# Interface replacements in an antibody Fv against a DUF2442 protein

Target, a DUF2442 domain-containing protein from Alphaproteobacteria: MSISAESVRFDQDQMWVSLSDGRVLGVPLAWFPRLMGASQAEREAVEISAFGLHWEGLDEDVSVAGLLSGRGDAGGIGGEAA

Starting Fv: VH: EVQLQQPGPVLVKPGPSVKISCKASGFTFTKGFMHWVKQSHGKSLEWIGLVVTGKGKAYYNQQFKGKATLTVDTSSSTAYMDLNSLTSEDSAVYYCTRILDFYGGVEVWGTGTTVTVSS VL: QIVLTQSPALMAASPGEKVTITCSVSSSVGTSYLHWYQQKSETSPKPWIYGTSNLASGVPVRFSGSGSGTSYSLTISSMEAEDAATYYCQQNSYSPPTFGGGTKLEIK

In silico complex, binder last:
């Protein structure tokens, strides 16, 4: 069973994502400039699905898998690059 | 140029409803939000809610839940606000508004619609 | 809900005078989320200052904004007749976004 987001809350600097396995992730809003620049009312206009968080009005998507990897920059492991 | 055009003043009796349009031009209507604001006779401004214009889902200030209904028609680039069960307390100027960029307040205000509810 | 209290509610200034209008906020807001609007009679409000201190397009440089935490201000360095209007502050750091009650500025 994959881990999914169940809810999200915001303060001025972070969003707090509750996950299906009981964890709560604190995520800096600064990682997502469209969220950081939005009003609180616009941040709250979010759709939560099995794959993550979607803001149609901000054209922003945040995947749970991406959040659990903990990266701003993916820093790919060397290997298959040409 | 970005514009939000609203109808002119309306005079209505208590009880029925009124539907106010907000015709958008100069930007991609289905990207972003449309907000609505009430201004009572030169008093403070009150946020009513927003609609996500691409999907038509609306979110409301608790004070206006049940009073206002926000909808969109994407084919005409028009947002609508319905006010039901009109009383004299609903007499105000109503604005549709749009926030464009980072950390911006309202960047574009509609032309405003004065609603007067009188017997 | 966050209350914004503007002071004074009404004032007048002569041409050339320095004007300061204040906005007190019931809880600390970030400077990026405090905005000002100008409204003249029978017209829609206009964006004036956003993010505490950034002038909106077309706003004269005699206007400035400052503040942090719970205390913010709008200043006109030298009053001109065209500056007579009502000024509103707004916060959108908390939901719902809320506005101050306005300061009506008249020319003497």
């Amino acid at each position: 069973m994959s881990i999914s987001a169940e809810s999200v809350r915001f303060d001025q600097d972070q969003m707090w994502v509750s996950l299906s396995d009981g964890r709560v992730l604190g995520v800096p809003l600064a990682w997502f400039p469209r969220l950081m620049g939005a009003s609180q009312a616009e941040r709250e206009a979010v759709e939560i699905s099995a794959f993550g968080l979607h803001w149609e009005g901000l054209d922003e998507d945040v995947s749970v898998a991406g959040l659990l990897s903990g990266r701003g920059d993916a820093g790919g492991i060397g290997g298959e690059a040409a | 140029e970005v514009q939000l055009q609203q109808p002119g003043p309306v005079l209505v009796k208590p009880g029925p409803s009124v539907k106010i349009s907000c015709k958008a031009s100069g930007f991609t209507f289905t990207k972003g939000f449309m907000h609505w604001v009430k201004q009572s006779h030169g008093k403070s401004l009150e946020w009513i809610g927003l609609v996500v214009t691409g999907k038509g889902k609306a979110y409301y200030n608790q004070q206006f839940k049940g009073k206002a209904t926000l909808t969109v028609d994407t084919s005409s680039s028009t947002a609508y606000m319905d006010l039901n069960s009109l009383t004299s307390e609903d007499s105000a100027v109503y604005y549709c508004t749009r926030i464009l960029d980072f950390y911006g307040g309202v960047e574009v205000w509609g032309t405003g619609t004065t609603v007067t509810v009188s017997s | 809900q966050i209350v914004l209290t503007q002071s004074p509610a009404l004032m007048a200034a002569s041409p050339g005078e320095k004007v300061t209008i204040t906005c007190s906020v019931s809880s600390s807001v970030g400077t990026s989320y405090l905005h000002w609007y100008q409204q003249k009679s029978e017209t829609s409000p206009k964006p004036w200052i956003y993010g505490t201190s950034n002038l909106a397009s077309g706003v004269p440089v005699r206007f400035s904004g400052s503040g942090s935490g719970t205390s913010y201000s709008l200043t006109i360095s030298s009053m001109e007749a065209e500056d007579a209007a009502t000024y509103y502050c707004q916060q959108n750091s908390y939901s719902p976004p809320t506005f101050g009650g306005g300061t009506k500025l008249e020319i003497k």

The site centres on the target's largely helical stretch from P33 to A45. It is flanked by the Q12 loop and by an acidic patch containing E47, E56 and D59. Binder residues are always labelled heavy or light, and unlabelled residues are the target's. Numbering runs sequentially along each chain.

No experiment backs these structures or binding outcomes; all are predictions. Each step modifies the template, meaning the best design so far.

## Step 1: heavy F102Y, heavy Y103F

Heavy F102Y with heavy Y103F is predicted to improve binding, and this CDR-H3 pair enters the template. Phenylalanine at heavy 102 only grazes G37, whereas tyrosine lies against G37, A38, E42 and L58 and hydrogen-bonds to E42. Heavy 103 trades M36 for P33 and loses its backbone bond to G37. Pairing a hydroxyl with the E42 carboxylate plausibly outweighs that loss, though neither replacement is tested alone.

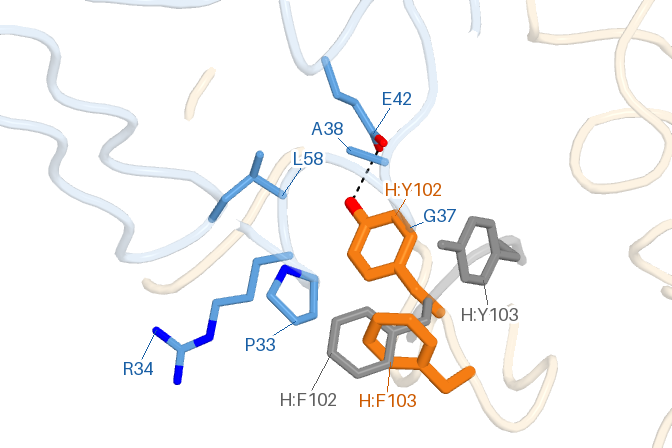
Heavy F102Y and heavy Y103F near P33, G37, E42 and L58, with the old binder laid onto the new pose (old side chains gray, new orange, target blue). These views use one predicted model apiece and draw its polar contacts as dashes; the text goes by what most predictions agree on, which may be fewer bonds.

## Step 2: heavy H35F, heavy L50E, heavy Y102L

The variant with heavy H35F, heavy L50E and heavy Y102L scores far below the template. Its pose is too uncertain to read contacts from. In the template, heavy H35 and heavy Y102 hydrogen-bond to E42, and heavy L50 rests against it. Removing both donors while placing an acid nearby probably leaves that carboxylate poorly accommodated.

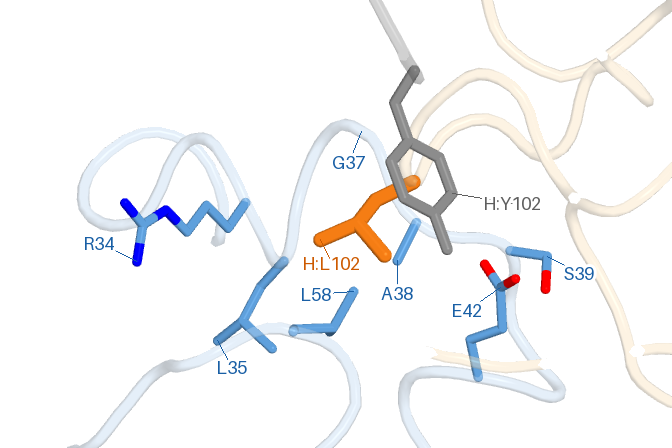
Heavy Y102L laid onto the earlier design's pose, near G37, A38, E42 and L58.

## Step 3: heavy F33H, light V29S, light S93N

Heavy F33H, light V29S and light S93N bring a large predicted loss. The histidine keeps the phenylalanine's contacts with E42, G57 and L58 and adds a hydrogen bond to E42. Both light positions stay marginal. Elsewhere, heavy Y102 and heavy F103 stop resting on G37, though heavy G104 gains a backbone bond to it. A polar ring may suit G57 and L58 less well, but the contacts do not explain the size of the loss.

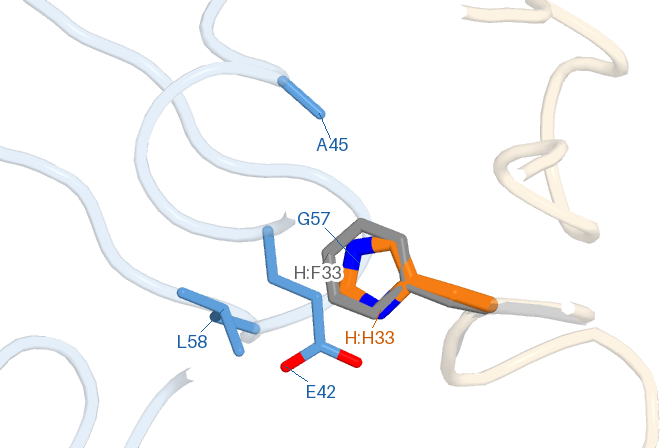
Heavy F33H with E42, A45, G57 and L58.

## Step 4: heavy I99R, heavy F103Q, light N92D

The predicted effect of heavy I99R, heavy F103Q and light N92D is positive, and all three are carried forward. Where isoleucine merely brushes E42, the longer arginine hydrogen-bonds to the G37 backbone. Heavy Q103 retains P33 but gives up G37. Light D92 keeps the asparagine's S39 contact and backbone bond to Q40. The unchanged heavy K31 also gains a salt bridge to D59, so the benefit may come from several places.

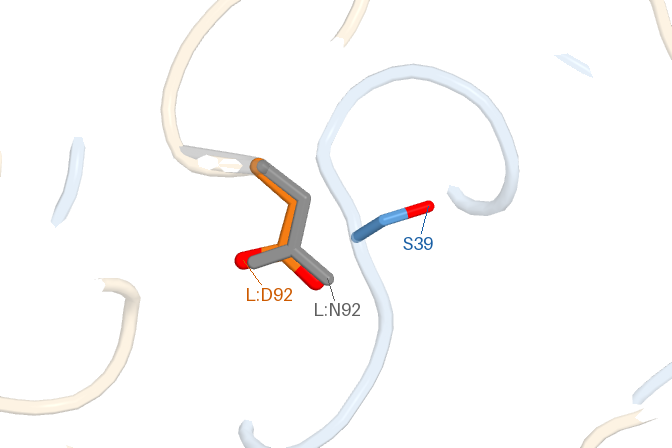
Light N92D beside S39.

## Step 5: heavy V52D, heavy Y59W, heavy Y102F

Heavy V52D, heavy Y59W and heavy Y102F are predicted to impair binding. Without its hydroxyl, heavy 102 loses the E42 bond and only skims the target. Heavy D52 gains a bond to the G57 backbone but sets a negative charge against E56. Either change could be costly. Heavy W59 meets A45 as the tyrosine does.

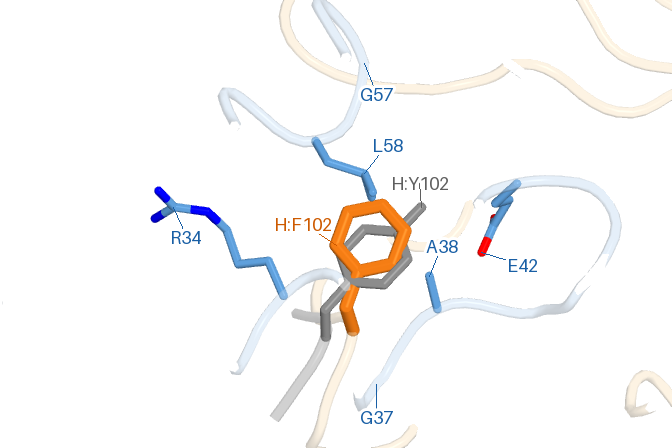
Heavy Y102F with R34, G37, A38, E42 and L58.

## Step 6: heavy Y102F, light G30A, light S95L

Combining heavy Y102F, light G30A and light S95L gives a predicted loss. This time the phenylalanine stays against A38, E42 and L58, though it cannot hydrogen-bond to E42. Light L95 keeps the A41 contact, and light A30 gains a backbone bond to Q12 as light S93 loses its bond there. The missing hydroxyl, shared with step 5, is a likely contributor.

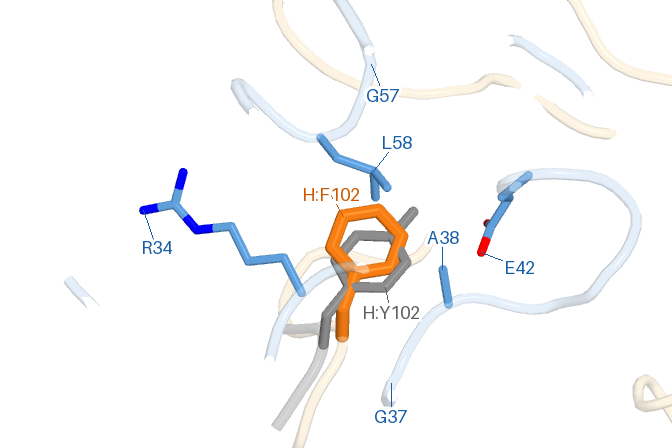
Heavy Y102F among R34, A38, E42, G57 and L58.

## Step 7: heavy K31S, heavy R99H, light D92L

With heavy K31S, heavy R99H and light D92L, the design scores below the template. Serine forfeits the D59 salt bridge, and histidine loses the bond to the G37 backbone, suggesting that long, basic side chains matter here. Light L92 preserves the S39 contact and the Q40 bond, which uses only backbone atoms.

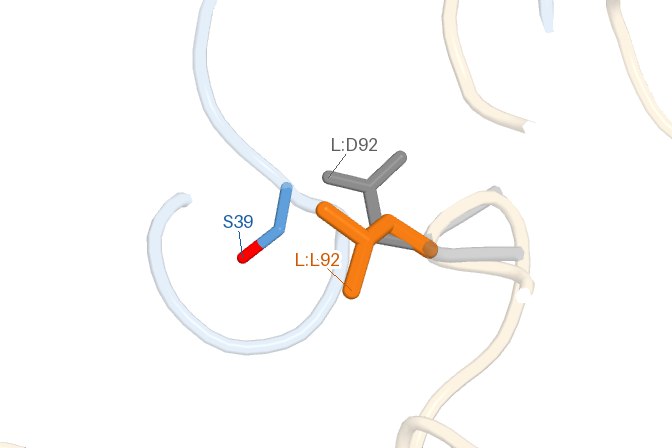
Light D92L beside S39.

## Step 8: heavy V52T, light T31I, light Y94F

Heavy V52T, light T31I and light Y94F yield a predicted gain and join the template. Threonine is shaped like valine, so it keeps the contact with E56, and its hydroxyl allows a new hydrogen bond to that residue. The heavy G54 backbone now bonds to E56 too. Light 31 has no stable contact before or after, and light 94 remains peripheral, making heavy T52 the likeliest, though unproven, source of the gain.

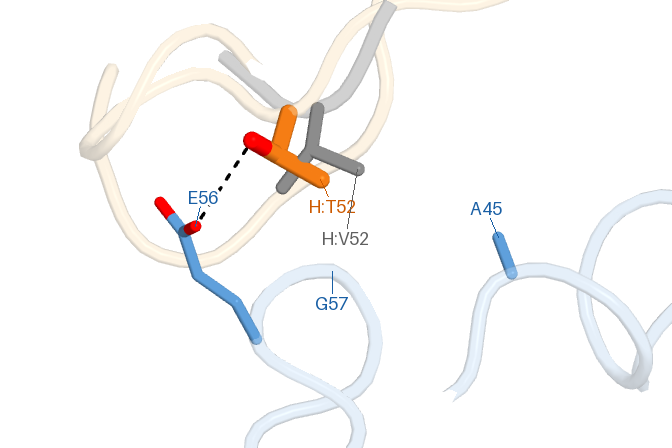
Heavy V52T with A45, E56 and G57.

## Step 9: heavy G32T, heavy Y102K

For heavy G32T with heavy Y102K, the predicted effect is negative. Heavy 32 stays at the fringe of E56 and G57. Lysine could in principle pair with E42, yet it only grazes G37, abandoning the tyrosine's broad footprint. Heavy R99 and heavy Q103 lose their contacts as well, which suggests that the ring helps seat CDR-H3.

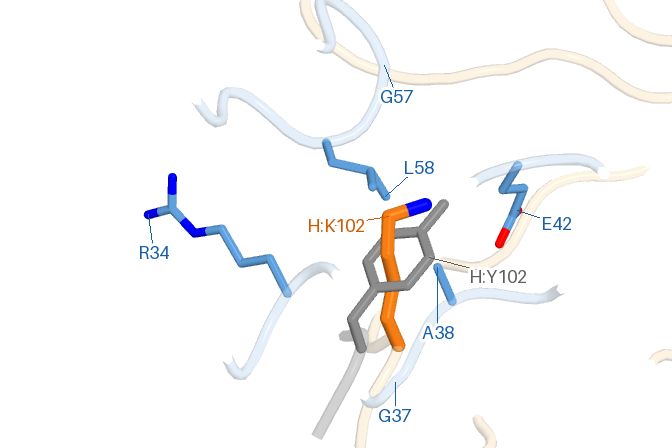
Heavy Y102K with R34, G37, A38, E42 and L58.

## Step 10: heavy Y59H, heavy Y102V, light Y33W

Heavy Y59H, heavy Y102V and light Y33W together score below the template. The short valine reaches only R34. Light W33 still touches Q12 but lacks the tyrosine's hydrogen bonds to R43 and the Q12 backbone. Heavy H59 keeps A45, so the other two replacements look more responsible.

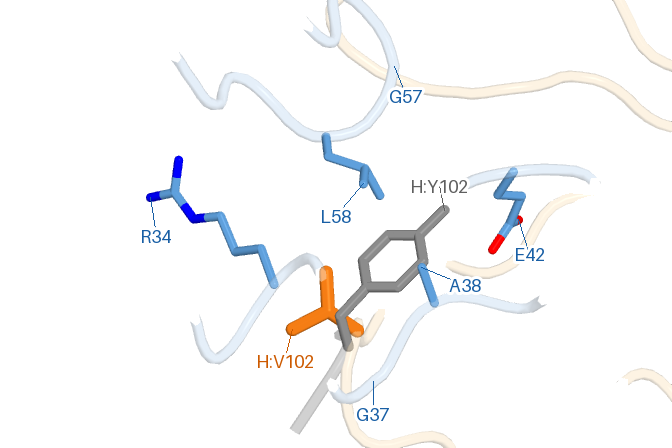
Heavy Y102V with R34, G37, A38, E42 and L58.

## Step 11: heavy K31S, heavy Y59L

Pairing heavy K31S with heavy Y59L is predicted to impair binding. Leucine holds A45 and adds E44, whereas serine again gives up the D59 salt bridge. As in step 7, this points to the charge pair, although losing the aromatic ring at heavy 59 may also count.

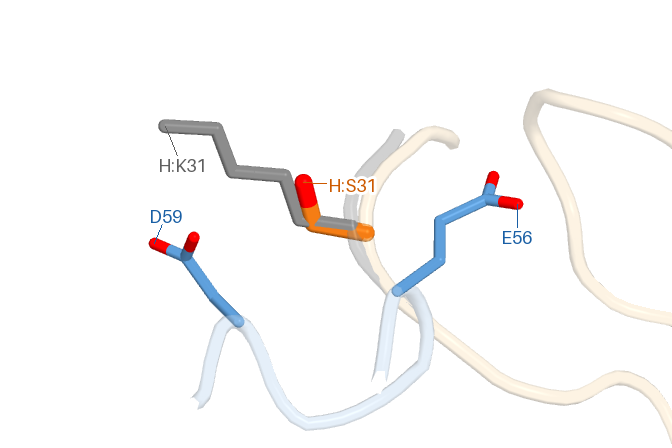
Heavy K31S with E56 and D59.

## Step 12: heavy T53K, heavy Y102V, light D92S

Heavy T53K, heavy Y102V and light D92S have a strongly negative predicted effect. Valine keeps only a glancing contact with G37. Heavy K53 finds no steady partner despite the acids nearby, and its neighbour heavy T52 no longer sits snugly against E56. Light S92 retains S39 and Q40. Disturbing CDR-H2 and CDR-H3 at once may explain the severity.

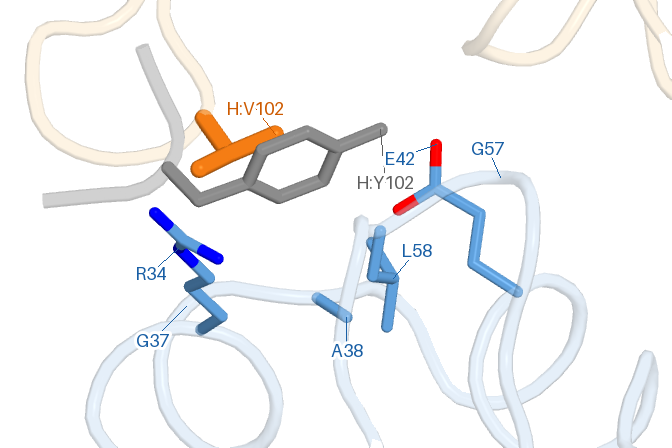
Heavy Y102V among R34, G37, E42, G57 and L58.

## Step 13: heavy T52L, heavy Y102D, light D92N

The replacements heavy T52L, heavy Y102D and light D92N produce a predicted loss. Leucine touches E56 without the threonine's hydrogen bond. Aspartate, perhaps repelled by E42, makes no lasting contact, and heavy R99 and heavy Q103 disengage too. Light N92 keeps the same partners as light D92.

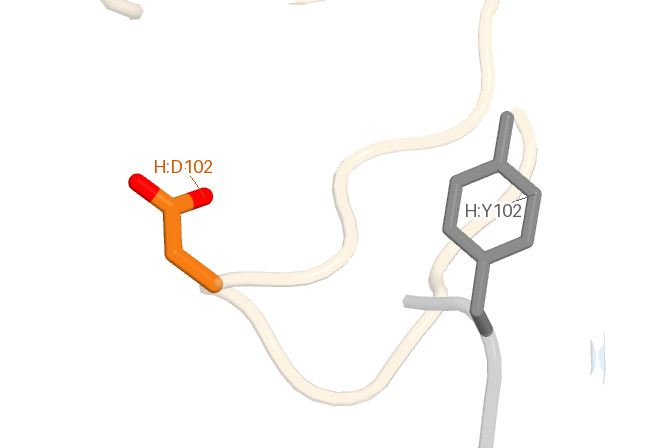
Heavy Y102D, with the old binder laid onto the new pose and no target residue near enough to draw.

## Step 14: heavy L50I, light D92E, light S95E

A design carrying heavy L50I, light D92E and light S95E scores far below the template. Isoleucine branches closer to the backbone than leucine and loses close contact with A41 and E42. Both glutamates keep their positions' contacts, but light V29 and light S93 lose their bonds to Q12. A poorer fit and extra negative charge near an acidic surface may both contribute.

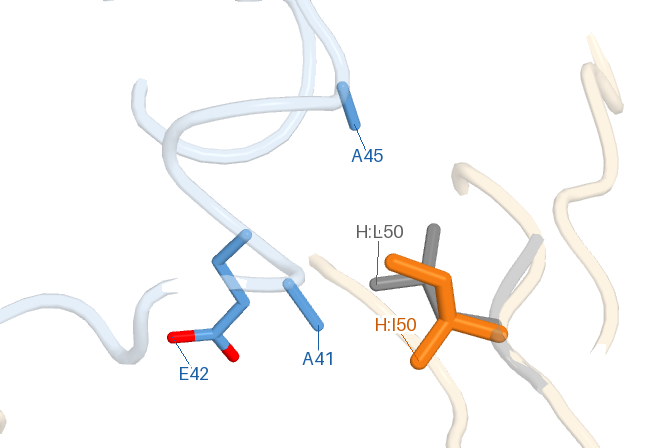
Heavy L50I with A41, E42 and A45.

## Step 15: heavy L50N, heavy K55M, light Y33Q

Heavy L50N, heavy K55M and light Y33Q are predicted to impair binding. Asparagine leaves A41 and scarcely reaches E42. Methionine keeps the E56 contacts but cannot form the lysine's salt bridge with E47. Glutamine exchanges the tyrosine's bonds to Q12 and R43 for one to the A38 backbone. The salt bridge from heavy K31 to D59 also disappears, so no single cause stands out.

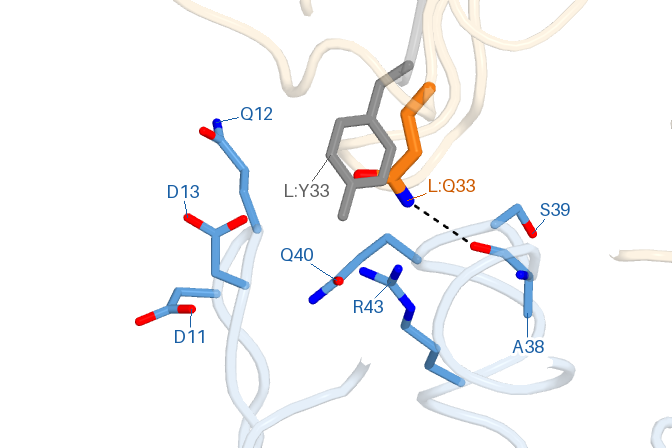
Light Y33Q with Q12, A38, Q40 and R43.

## The resulting design

The best design is the template from step 8, which scores far above the start and has a confidently predicted interface. It carries heavy V52T, heavy I99R, heavy F102Y and heavy Y103Q, along with light T31I, light N92D and light Y94F.

Final Fv: VH: EVQLQQPGPVLVKPGPSVKISCKASGFTFTKGFMHWVKQSHGKSLEWIGLVTTGKGKAYYNQQFKGKATLTVDTSSSTAYMDLNSLTSEDSAVYYCTRRLDYQGGVEVWGTGTTVTVSS VL: QIVLTQSPALMAASPGEKVTITCSVSSSVGISYLHWYQQKSETSPKPWIYGTSNLASGVPVRFSGSGSGTSYSLTISSMEAEDAATYYCQQDSFSPPTFGGGTKLEIK

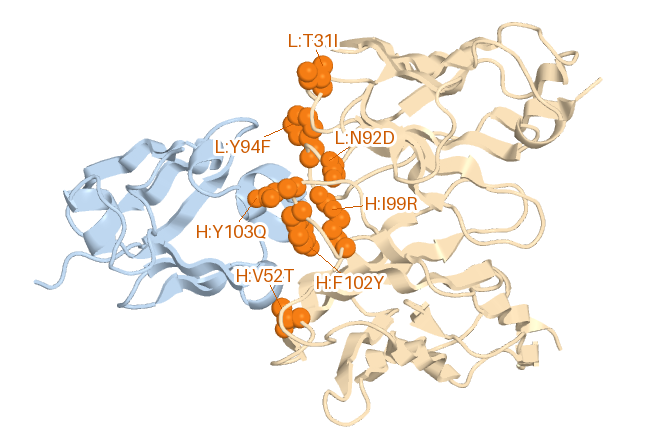
The final complex, with the target pale blue, the binder pale orange and side chains that differ from the start as orange spheres.

## What this target wants

Because replacements always come in groups, preferences at single positions are inferences. The predictions favor surrounding E42 with hydrogen-bond donors and close-fitting hydrophobic groups. Heavy Y102 and heavy H35 supply the bonds, while heavy F33 and heavy L50 supply the packing. Tyrosine at heavy 102 has the most support, since every variant that replaces it scores below its template.

Along the acidic patch, the predictions favor lysine at heavy 31 for D59, lysine at heavy 55 for E47, and a small hydroxyl side chain at heavy 52 for E56. Arginine at heavy 99 reaches the G37 backbone, and tyrosine at light 33 links Q12 and R43. Light 92 holds Q40 through its backbone with every side chain tried.

The predictions disfavor removing donors around E42, giving up the salt bridges, and changing the shape or polarity of heavy F33 and heavy L50. Acids at heavy 50, heavy 52 or heavy 102, which face the target's own carboxylates, appear only in designs with a predicted loss.